# Designing a minibinder around a tryptophan on a CBS domain

A tryptophan, with its broad, flat ring, is the most distinctive residue of this site on a CBS domain-containing protein from Alteromonadaceae. Around it lie helices bearing alanines and methionines, edged by polar residues and a second tryptophan. Every structure and binding outcome described here came from computation, and none was measured.

The target: MNINEIMSIDVKTCMPSSNLQDVAGLMWNNDCGAIPVVNELNIPLGIVTDRDIAMAAMLNQKPLWALTAAEIIQNQNLCSCQQNNSLQECLNMMKEEGVRRVIVTNADDTLAGIVSIGDVLAFTGNSISRGKKQAAQIKHEPVLSMLKHVSAHRMQPQQPLAQMEKNSE

The starting minibinder, 67 residues long: MLTEEQFRALFEELFARGAEPSAIIALALVQSYQRNDPEAYREFLASPKYKDKYAPRFERILARLAQ

Here is the predicted structure of the unmutated complex.
């Protein structure tokens, strides 16, 4: 089974120069918790999550409108798969990197979509088609192993924004 | 209007409980608009999604934490 069969494809994005108030607005208006940061060629550079925004707000070192997506992603290791990769390869990436989401790219490195643990779970649940497709079935054992591992890391935020405390000086 | 200490307490509670993205974002937007955009603040607080679903939730959390 290829990742393109389960990934989310109608993904809202932002630019490195986007401020976090506007990124939060994108999340609010589109009912999502993660916004990929892409360049002008639509190549993903990182992800801003709702937890990144929450951490910035709780640290209260700079207001959200003064923080940029670039500042959030500057120390991220971008986790990505190509859309023709197998689901197994994507689950292994999530497990090894301890992440709940992976960016999916086209062959030319542009953004194709995002796959989340929620996307995988929806696909493997009762095996009931939701009208989207009768795609190849996902083996449950690799999904269960990944869920156990990632659940242990669920509340580990990314490195805090401490190095941003002096970036405006 | 909420104080910065109330915002911090709400964020900590939501984070500790693993709250859904929309709750976290709602609180972040309220804080941000309160600080820098009074018109957006009033419009956001009056919006049905926030007013009916998130405002009462945040009020209950703050009331419980004040005990």
């Amino acid at each position: 089974m290829n990742i393109n069969e389960i990934m989310s494809i109608d993904v809202k994005t932002c630019m490195p120069s986007s401020n976090l108030q506007d990124v939060a607005g994108l999340m609010w208006n589109n009912d999502c918790g993660a916004i990929p940061v892409v360049n002008e060629l639509n190549i993903p550079l990182g992800i801003v999550t709702d937890r990144d925004i929450a951490m910035a707000a709780m640290l209260n070192q700079k207001p959200l409108w003064a923080l940029t997506a670039a500042e959030i992603i500057q120390n991220q290791n971008l986790c990505s798969c190509q859309q023709n990769n197998s689901l197994q390869e994507c689950l292994n990436m999530m497990k090894e990197e301890g992440v709940r989401r992976v960016i999916v790219t086209n062959a030319d490195d542009t953004l194709a979509g995002i796959v989340s643990i929620g996307d995988v779970l929806a696909f493997t649940g009762n095996s009931i088609s939701r009208g989207k497709k009768q795609a190849a079935q996902i083996k449950h054992e690799p999904v269960l192993s990944m869920l156990k591992h990632v659940s242990a890391h669920r509340m580990q935020p990314q490195q805090p924004l401490a190095q941003m405390e002096k970036n405006s000086e | 209007m909420l104080t910065e200490e109330q915002f911090r307490a709400l964020f900590e509670e939501l984070f500790a409980r693993g709250a859904e993205p929309s709750a976290i974002i709602a609180l972040a937007l309220v804080q941000s608009y309160q600080r820098n955009d009074p018109e957006a603040y009033r419009e956001f607080l009056a919006s049905p999604k926030y007013k009916d679903k998130y405002a009462p939730r945040f009020e209950r959390i703050l009331a419980r934490l004040a005990q």

The binder's second helix lay across the site, with Ile25, Ala26 and Leu29 against the target's Trp28. Phe44 from the third helix and Lys49, Tyr50 and Tyr54 from the fourth also met that tryptophan. A script chose the edits, and each trial was compared with the incumbent, the best design up to that point.

## Along the second helix

The first trial made the edit A26L, and the modelled interface deteriorated sharply. Leucine touched the target's Trp28 just as alanine had, but the binder's Tyr50 lost that tryptophan, and its Arg35 lost the target's Trp65. The larger side chain probably crowded a space that a methyl group already filled.

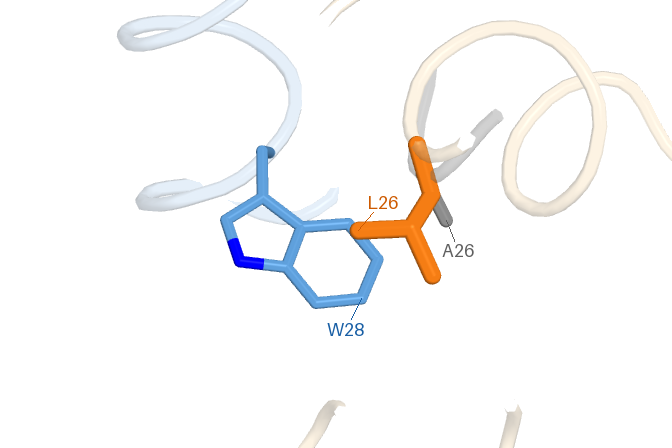
A26L beside the target's Trp28, with the old side chain in gray, the new one in orange and the target in blue. Only one of the repeated predictions is pictured each time, with dashes for its possible hydrogen bonds; only those that persist from model to model count as bonds in the text.

A26V together with S32L left the binder far less likely to bind, by the model. No reliable placement emerged. Valine added bulk beside the target's Trp28, while leucine removed the hydroxyl of the binder's Ser32, which had hydrogen-bonded to the target's Gln21. Either could have been responsible.

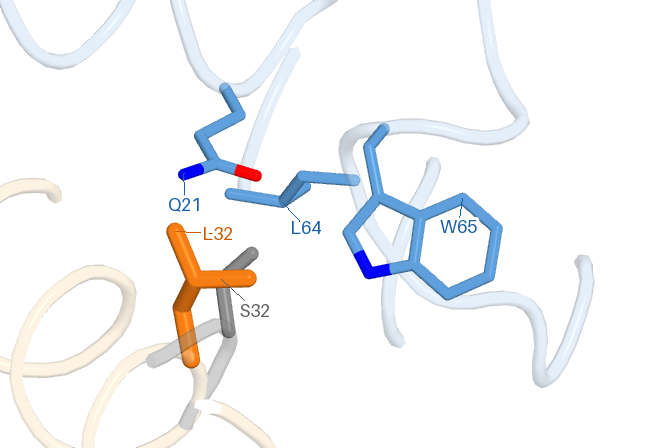
S32L with the target's Gln21, Leu64 and Trp65.

With Y33N and R35L, the modelled interface deteriorated. The binder shifted, and its Asn33 only grazed the target's Gln21, where tyrosine had rested. Arg35 had hydrogen-bonded to the target's Asn60 and leaned on Trp65, whereas leucine met Pro63 instead. The binder's Tyr50 also left the target's Trp28. Both replacements were shorter, so lost reach is a plausible cause, though their effects could not be separated.

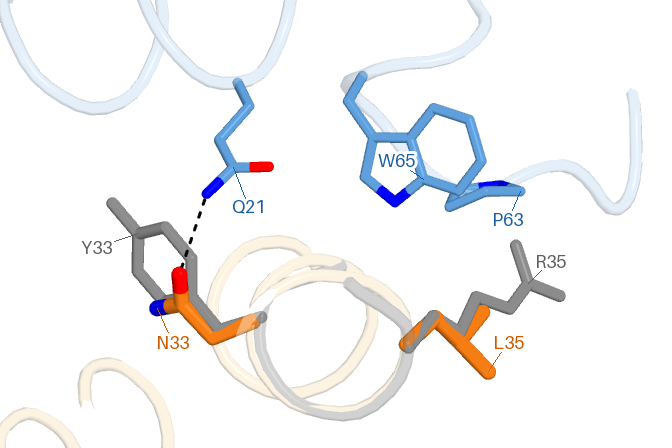
R35L and Y33N with the target's Gln21, Pro63 and Trp65, the old binder laid onto the new pose.

S32G alone made binding much less likely, by the model. The binder no longer settled convincingly on the target. Glycine has no side chain to bond with or rest against the target's Gln21, and it tends to loosen helices. Since leucine had also fared badly here, albeit in a pair, the position may suit a small polar residue.

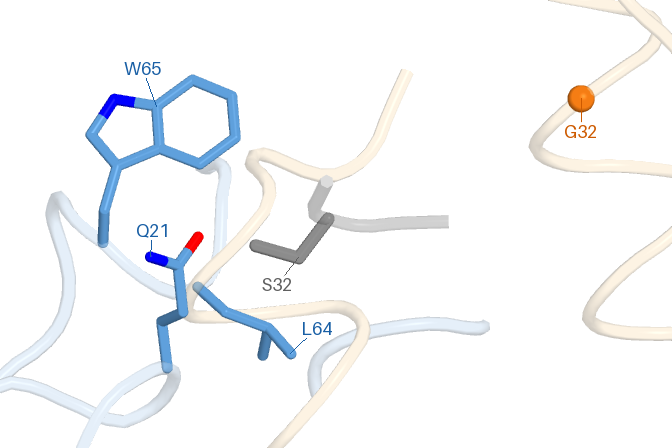
S32G with the target's Gln21, Leu64 and Trp65, the variant laid onto the earlier design's pose.

Next came E20L and L29P, and the modelled interface deteriorated severely. The binder's position became uncertain. Its Glu20, in a loop, had made no lasting target contact, but Leu29 had covered the target's Ala24, Gly25 and Trp28. Proline gives up that reach and interrupts a helix's backbone hydrogen bonds, making it the likelier culprit, although it was not tested alone.

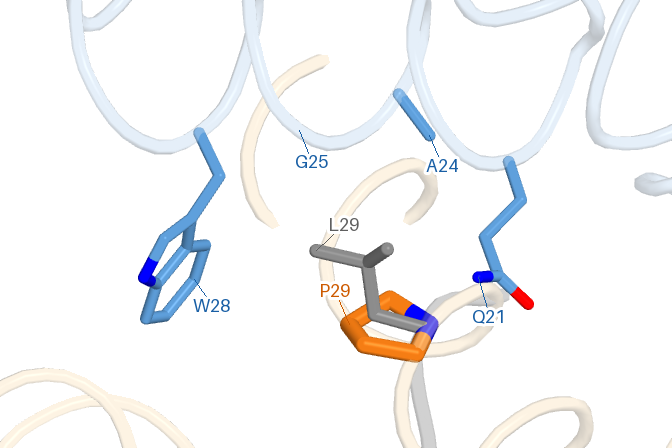
L29P with the target's Gln21, Ala24, Gly25 and Trp28, the variant laid onto the earlier design's pose.

## Where the fourth helix meets Trp28

After Y50I, the binder was about as likely to bind as the incumbent, by the model. Isoleucine took over tyrosine's contact with the target's Trp28, suggesting that a nonpolar side chain could serve without being aromatic. Elsewhere, the binder's Ile24, Leu29 and Arg35 lost the target's Ala54, Gly25 and Trp65, respectively. The edit was not kept.

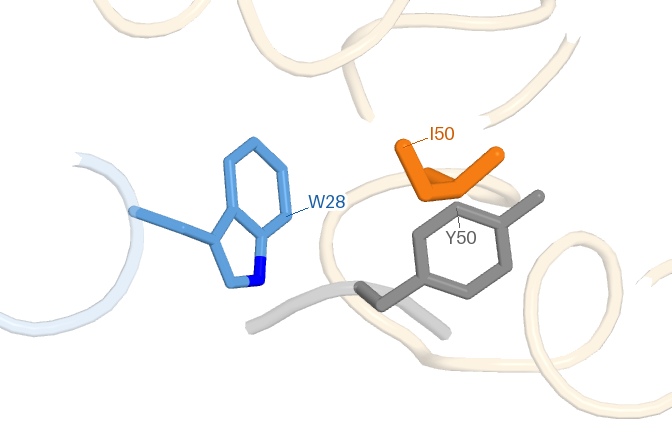
Y50I beside the target's Trp28.

Y50R, at the same position, caused a steep deterioration of the modelled interface. The prediction offered no dependable arrangement of the two proteins. Arginine can stack on tryptophan, but here a flexible, charged side chain apparently could not replace the hydrophobic cover that tyrosine or isoleucine gave the target's Trp28.

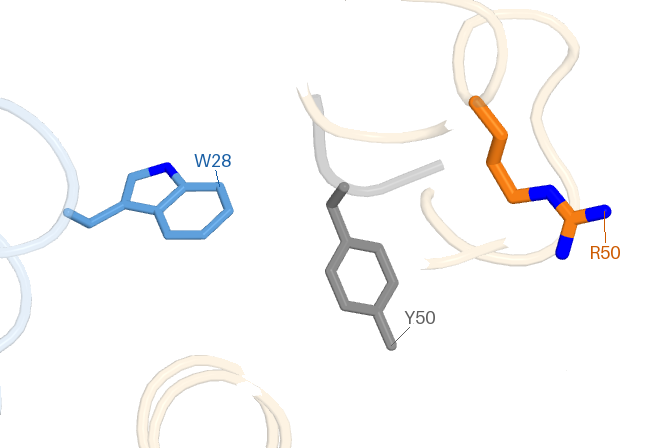
Y50R beside the target's Trp28, the variant laid onto the earlier design's pose.

## The first helix and the ends of the second

The pair A19P and R35G made the design far less likely to bind, by the model. No clear binding position remained. The binder's Ala19 had only brushed the target's Arg51, but proline may have constrained the loop it sat in. Glycine removed the side chain that had reached the target's Asn60 and Trp65. Arg35 had now been replaced in two unfavorable pairs, which hinted at its value without proving it.

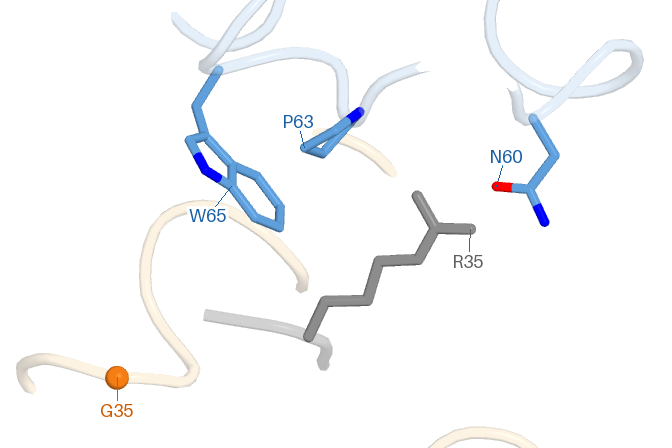
R35G with the target's Asn60, Pro63 and Trp65, the variant laid onto the earlier design's pose.

When F11E was combined with A19F, the modelled interface deteriorated. The binder's new Phe19 spread over the target's Arg51, Ala54 and Met55, well beyond alanine's reach. In the first helix, however, Glu11 kept only the target's Met58, where phenylalanine had also covered Ala57, and the binder's Leu29 lost the target's Gly25. A charge on that nonpolar patch may have outweighed any benefit from the new ring.

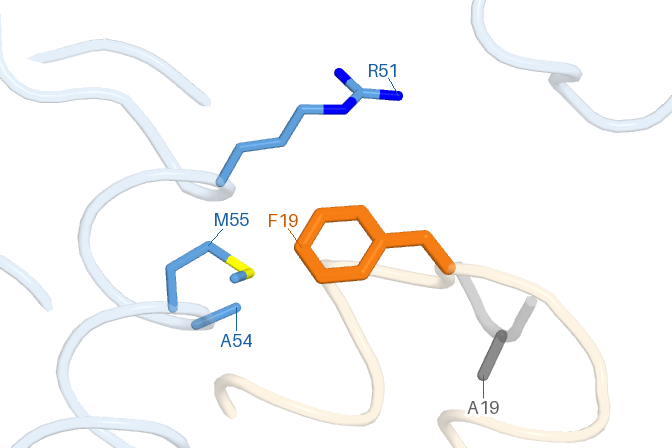
A19F with the target's Arg51, Ala54 and Met55, the old binder laid onto the new pose.

Binding became much less likely, by the model, with P21L and A26R. The complex had no trustworthy pose. The binder's Pro21 had sat against the target's Asp50 at the start of the second helix, where proline often fits well. Arginine brought length and charge to alanine's spot beside the target's Trp28. Crowding there would echo the earlier trials, though either edit could have contributed.

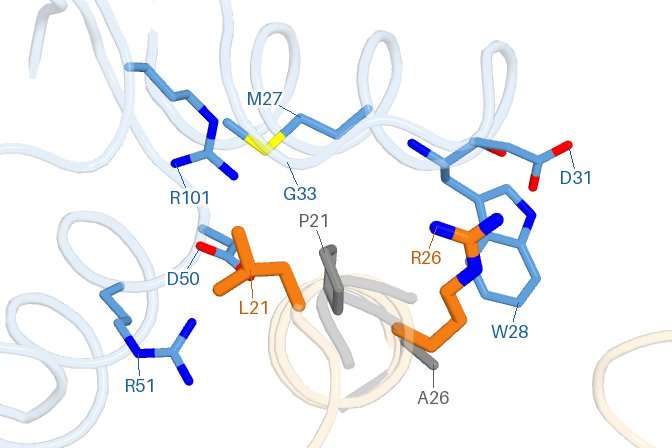
P21L and A26R near the target's Trp28, Asp31 and Asp50, the variant laid onto the earlier design's pose.

The single edit Q31A brought a large deterioration in the modelled interface. The binder could no longer be placed with confidence, even though its Gln31 had only skimmed the target's Ala57. That faint contact did not explain so large an effect. Alanine may simply have been too short to fill the space.

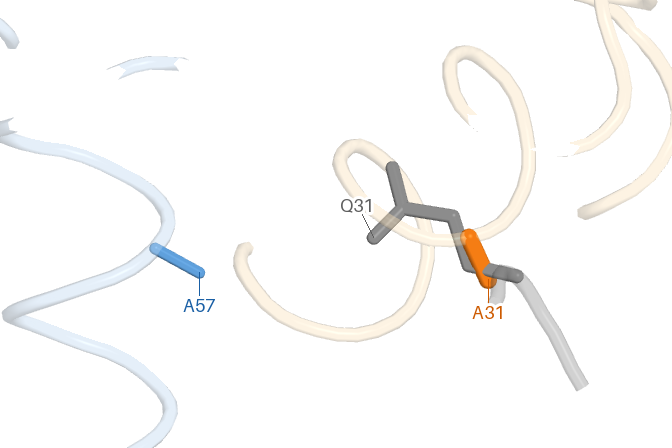
Q31A beside the target's Ala57.

E4D and R17D went in together, and the modelled interface improved. Both sat in the binder's first helix. Glu4 had grazed the target's Asn60, Arg17 had made no consistent contact, and neither aspartate engaged the target steadily. The pose shifted: the binder's Pro21 gained the target's Cys32, and its Ser22 formed a hydrogen bond to the target's Asp31. Meanwhile the binder's Ile24, Leu29 and Ser32 stopped resting on the target's Ala54, Gly25 and Gln21, respectively. The benefit was presumably indirect and could not be assigned to one edit. Both were carried forward in the new incumbent.

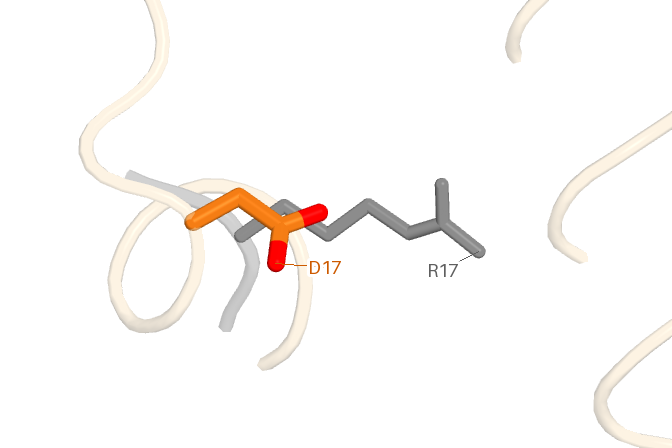
R17D, with no target residue close enough to be drawn.

## The second helix and its neighbors

On this incumbent, A26M made the modelled interface deteriorate badly. Methionine still met the target's Trp28, but the binder moved. Its Phe11, Ile24 and Leu29 regained the target's Ala57, Ala54 and Gly25, while its Pro21 left the target's Cys32 and Gly33 and its Ser22 lost the bond to Asp31. Even a flexible side chain seemed too large, consistent with every other replacement of Ala26.

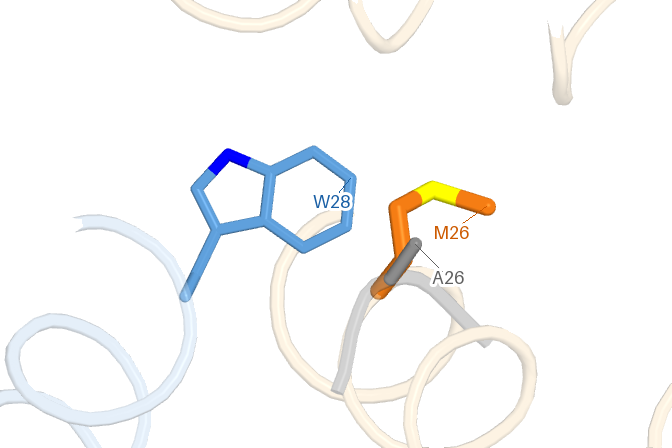
A26M beside the target's Trp28.

With Q31L, the design was more likely to bind, by the model. The binder's Gln31 had been only lightly touching the target's Ala57 and Met58, and leucine settled against both. It has roughly glutamine's size without the polar amide, which probably suited this greasy patch. Taken with the alanine result, this suggested a position that needed bulk and preferred it nonpolar. Leu31 joined the two aspartates in the incumbent.

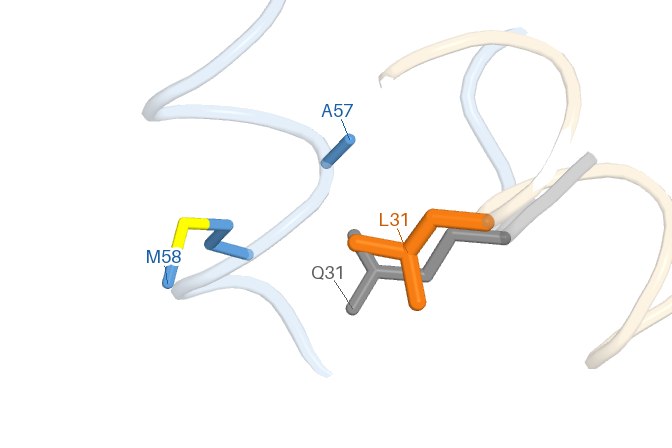
Q31L with the target's Ala57 and Met58.

S22K followed, and the modelled interface deteriorated. The binder's Ser22 had touched the target's Trp28 and hydrogen-bonded to Asp31. Lysine met both and made a salt bridge to that aspartate. However, the binder's Lys49 lost its own salt bridge to Asp31 and its hydrogen bond to the backbone of Trp28, and Tyr50 lost that tryptophan too. The new lysine seemed to compete for a partner that was already taken.

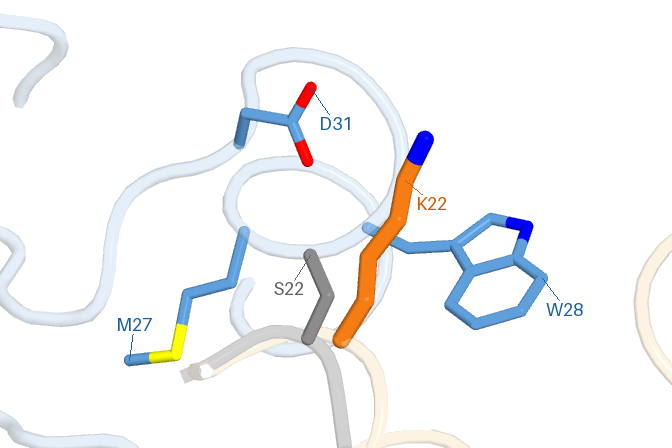
S22K with the target's Met27, Trp28 and Asp31.

Combining Y33G with S47T left binding far less likely, by the model. The binder found no well-defined seat. Its Tyr33 had both lain against and hydrogen-bonded to the target's Gln21, which a glycine side chain cannot do, while Ser47 sat in a loop without a regular target partner. Losing the tyrosine was the more plausible cause, in line with the Y33N pair, but neither trial isolated it.

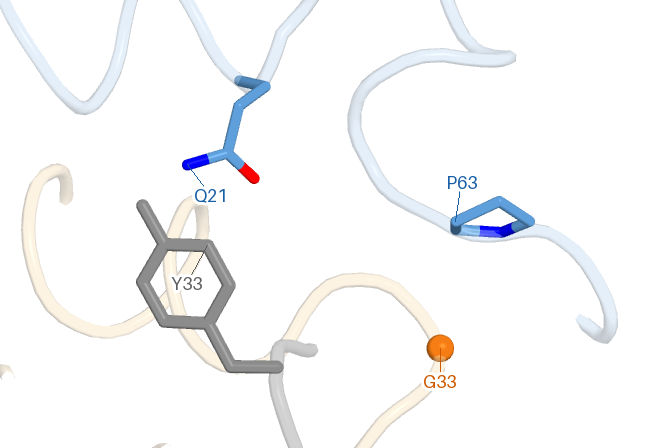
Y33G with the target's Gln21 and Pro63, the variant laid onto the earlier design's pose.

Under Y50Q and Y54F, the modelled interface deteriorated greatly. Both binder tyrosines had rested on the target's Trp28. Phe54 kept that contact, but Gln50 scarcely made it, and the binder's Leu29 lost the tryptophan as well. A polar residue at position 50 may have weakened the hydrophobic cover, as arginine seemed to, though the missing Tyr54 hydroxyl could also have mattered.

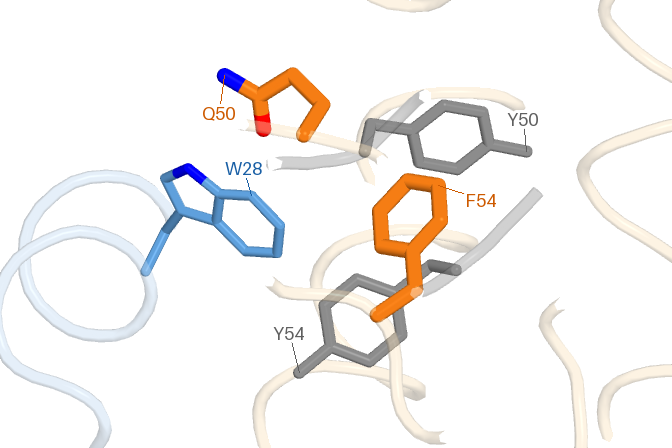
Y54F and Y50Q beside the target's Trp28.

## The whole interface

The best design overall carried E4D, R17D and Q31L. Its modelled interface was confidently placed and greatly improved over the start.

Its sequence: MLTDEQFRALFEELFADGAEPSAIIALALVLSYQRNDPEAYREFLASPKYKDKYAPRFERILARLAQ

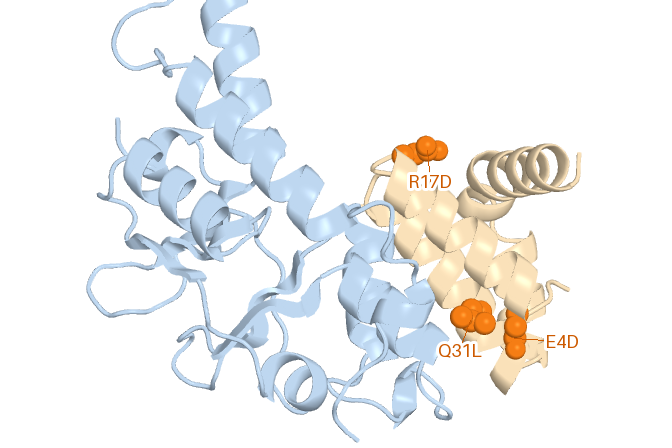
The final complex, with the target in pale blue, the binder in pale orange and the side chains that differ from the start as orange spheres.

The predictions favor a binder that encloses the target's Trp28 with mostly hydrophobic side chains. Ile25, Leu29, Phe44, Tyr50 and Tyr54 supplied that cover, although Ile25 and Phe44 were never varied. Binder position 26 appears to need something as small as alanine, and position 50 a sizeable hydrophobic residue such as tyrosine or isoleucine. Beside them, a short Ser22 and a long Lys49 can share the target's Asp31.

Around the target's Ala57 and Met58, the predictions favor leucine at binder position 31 and, less certainly, phenylalanine at 11. At the polar edge, they support keeping Ser32, which ended up bonded to the backbone of the target's Leu64. Paired edits tentatively support Tyr33 against the target's Gln21, and Arg35, which finally bonded to the backbone of Ala57. The aspartates at binder positions 4 and 17 are favored only as a pair.

The predictions argue against added bulk at binder position 26, a stub at 31, charged or strongly polar groups at 50, a competing lysine at 22, and new glycines or prolines within the second helix.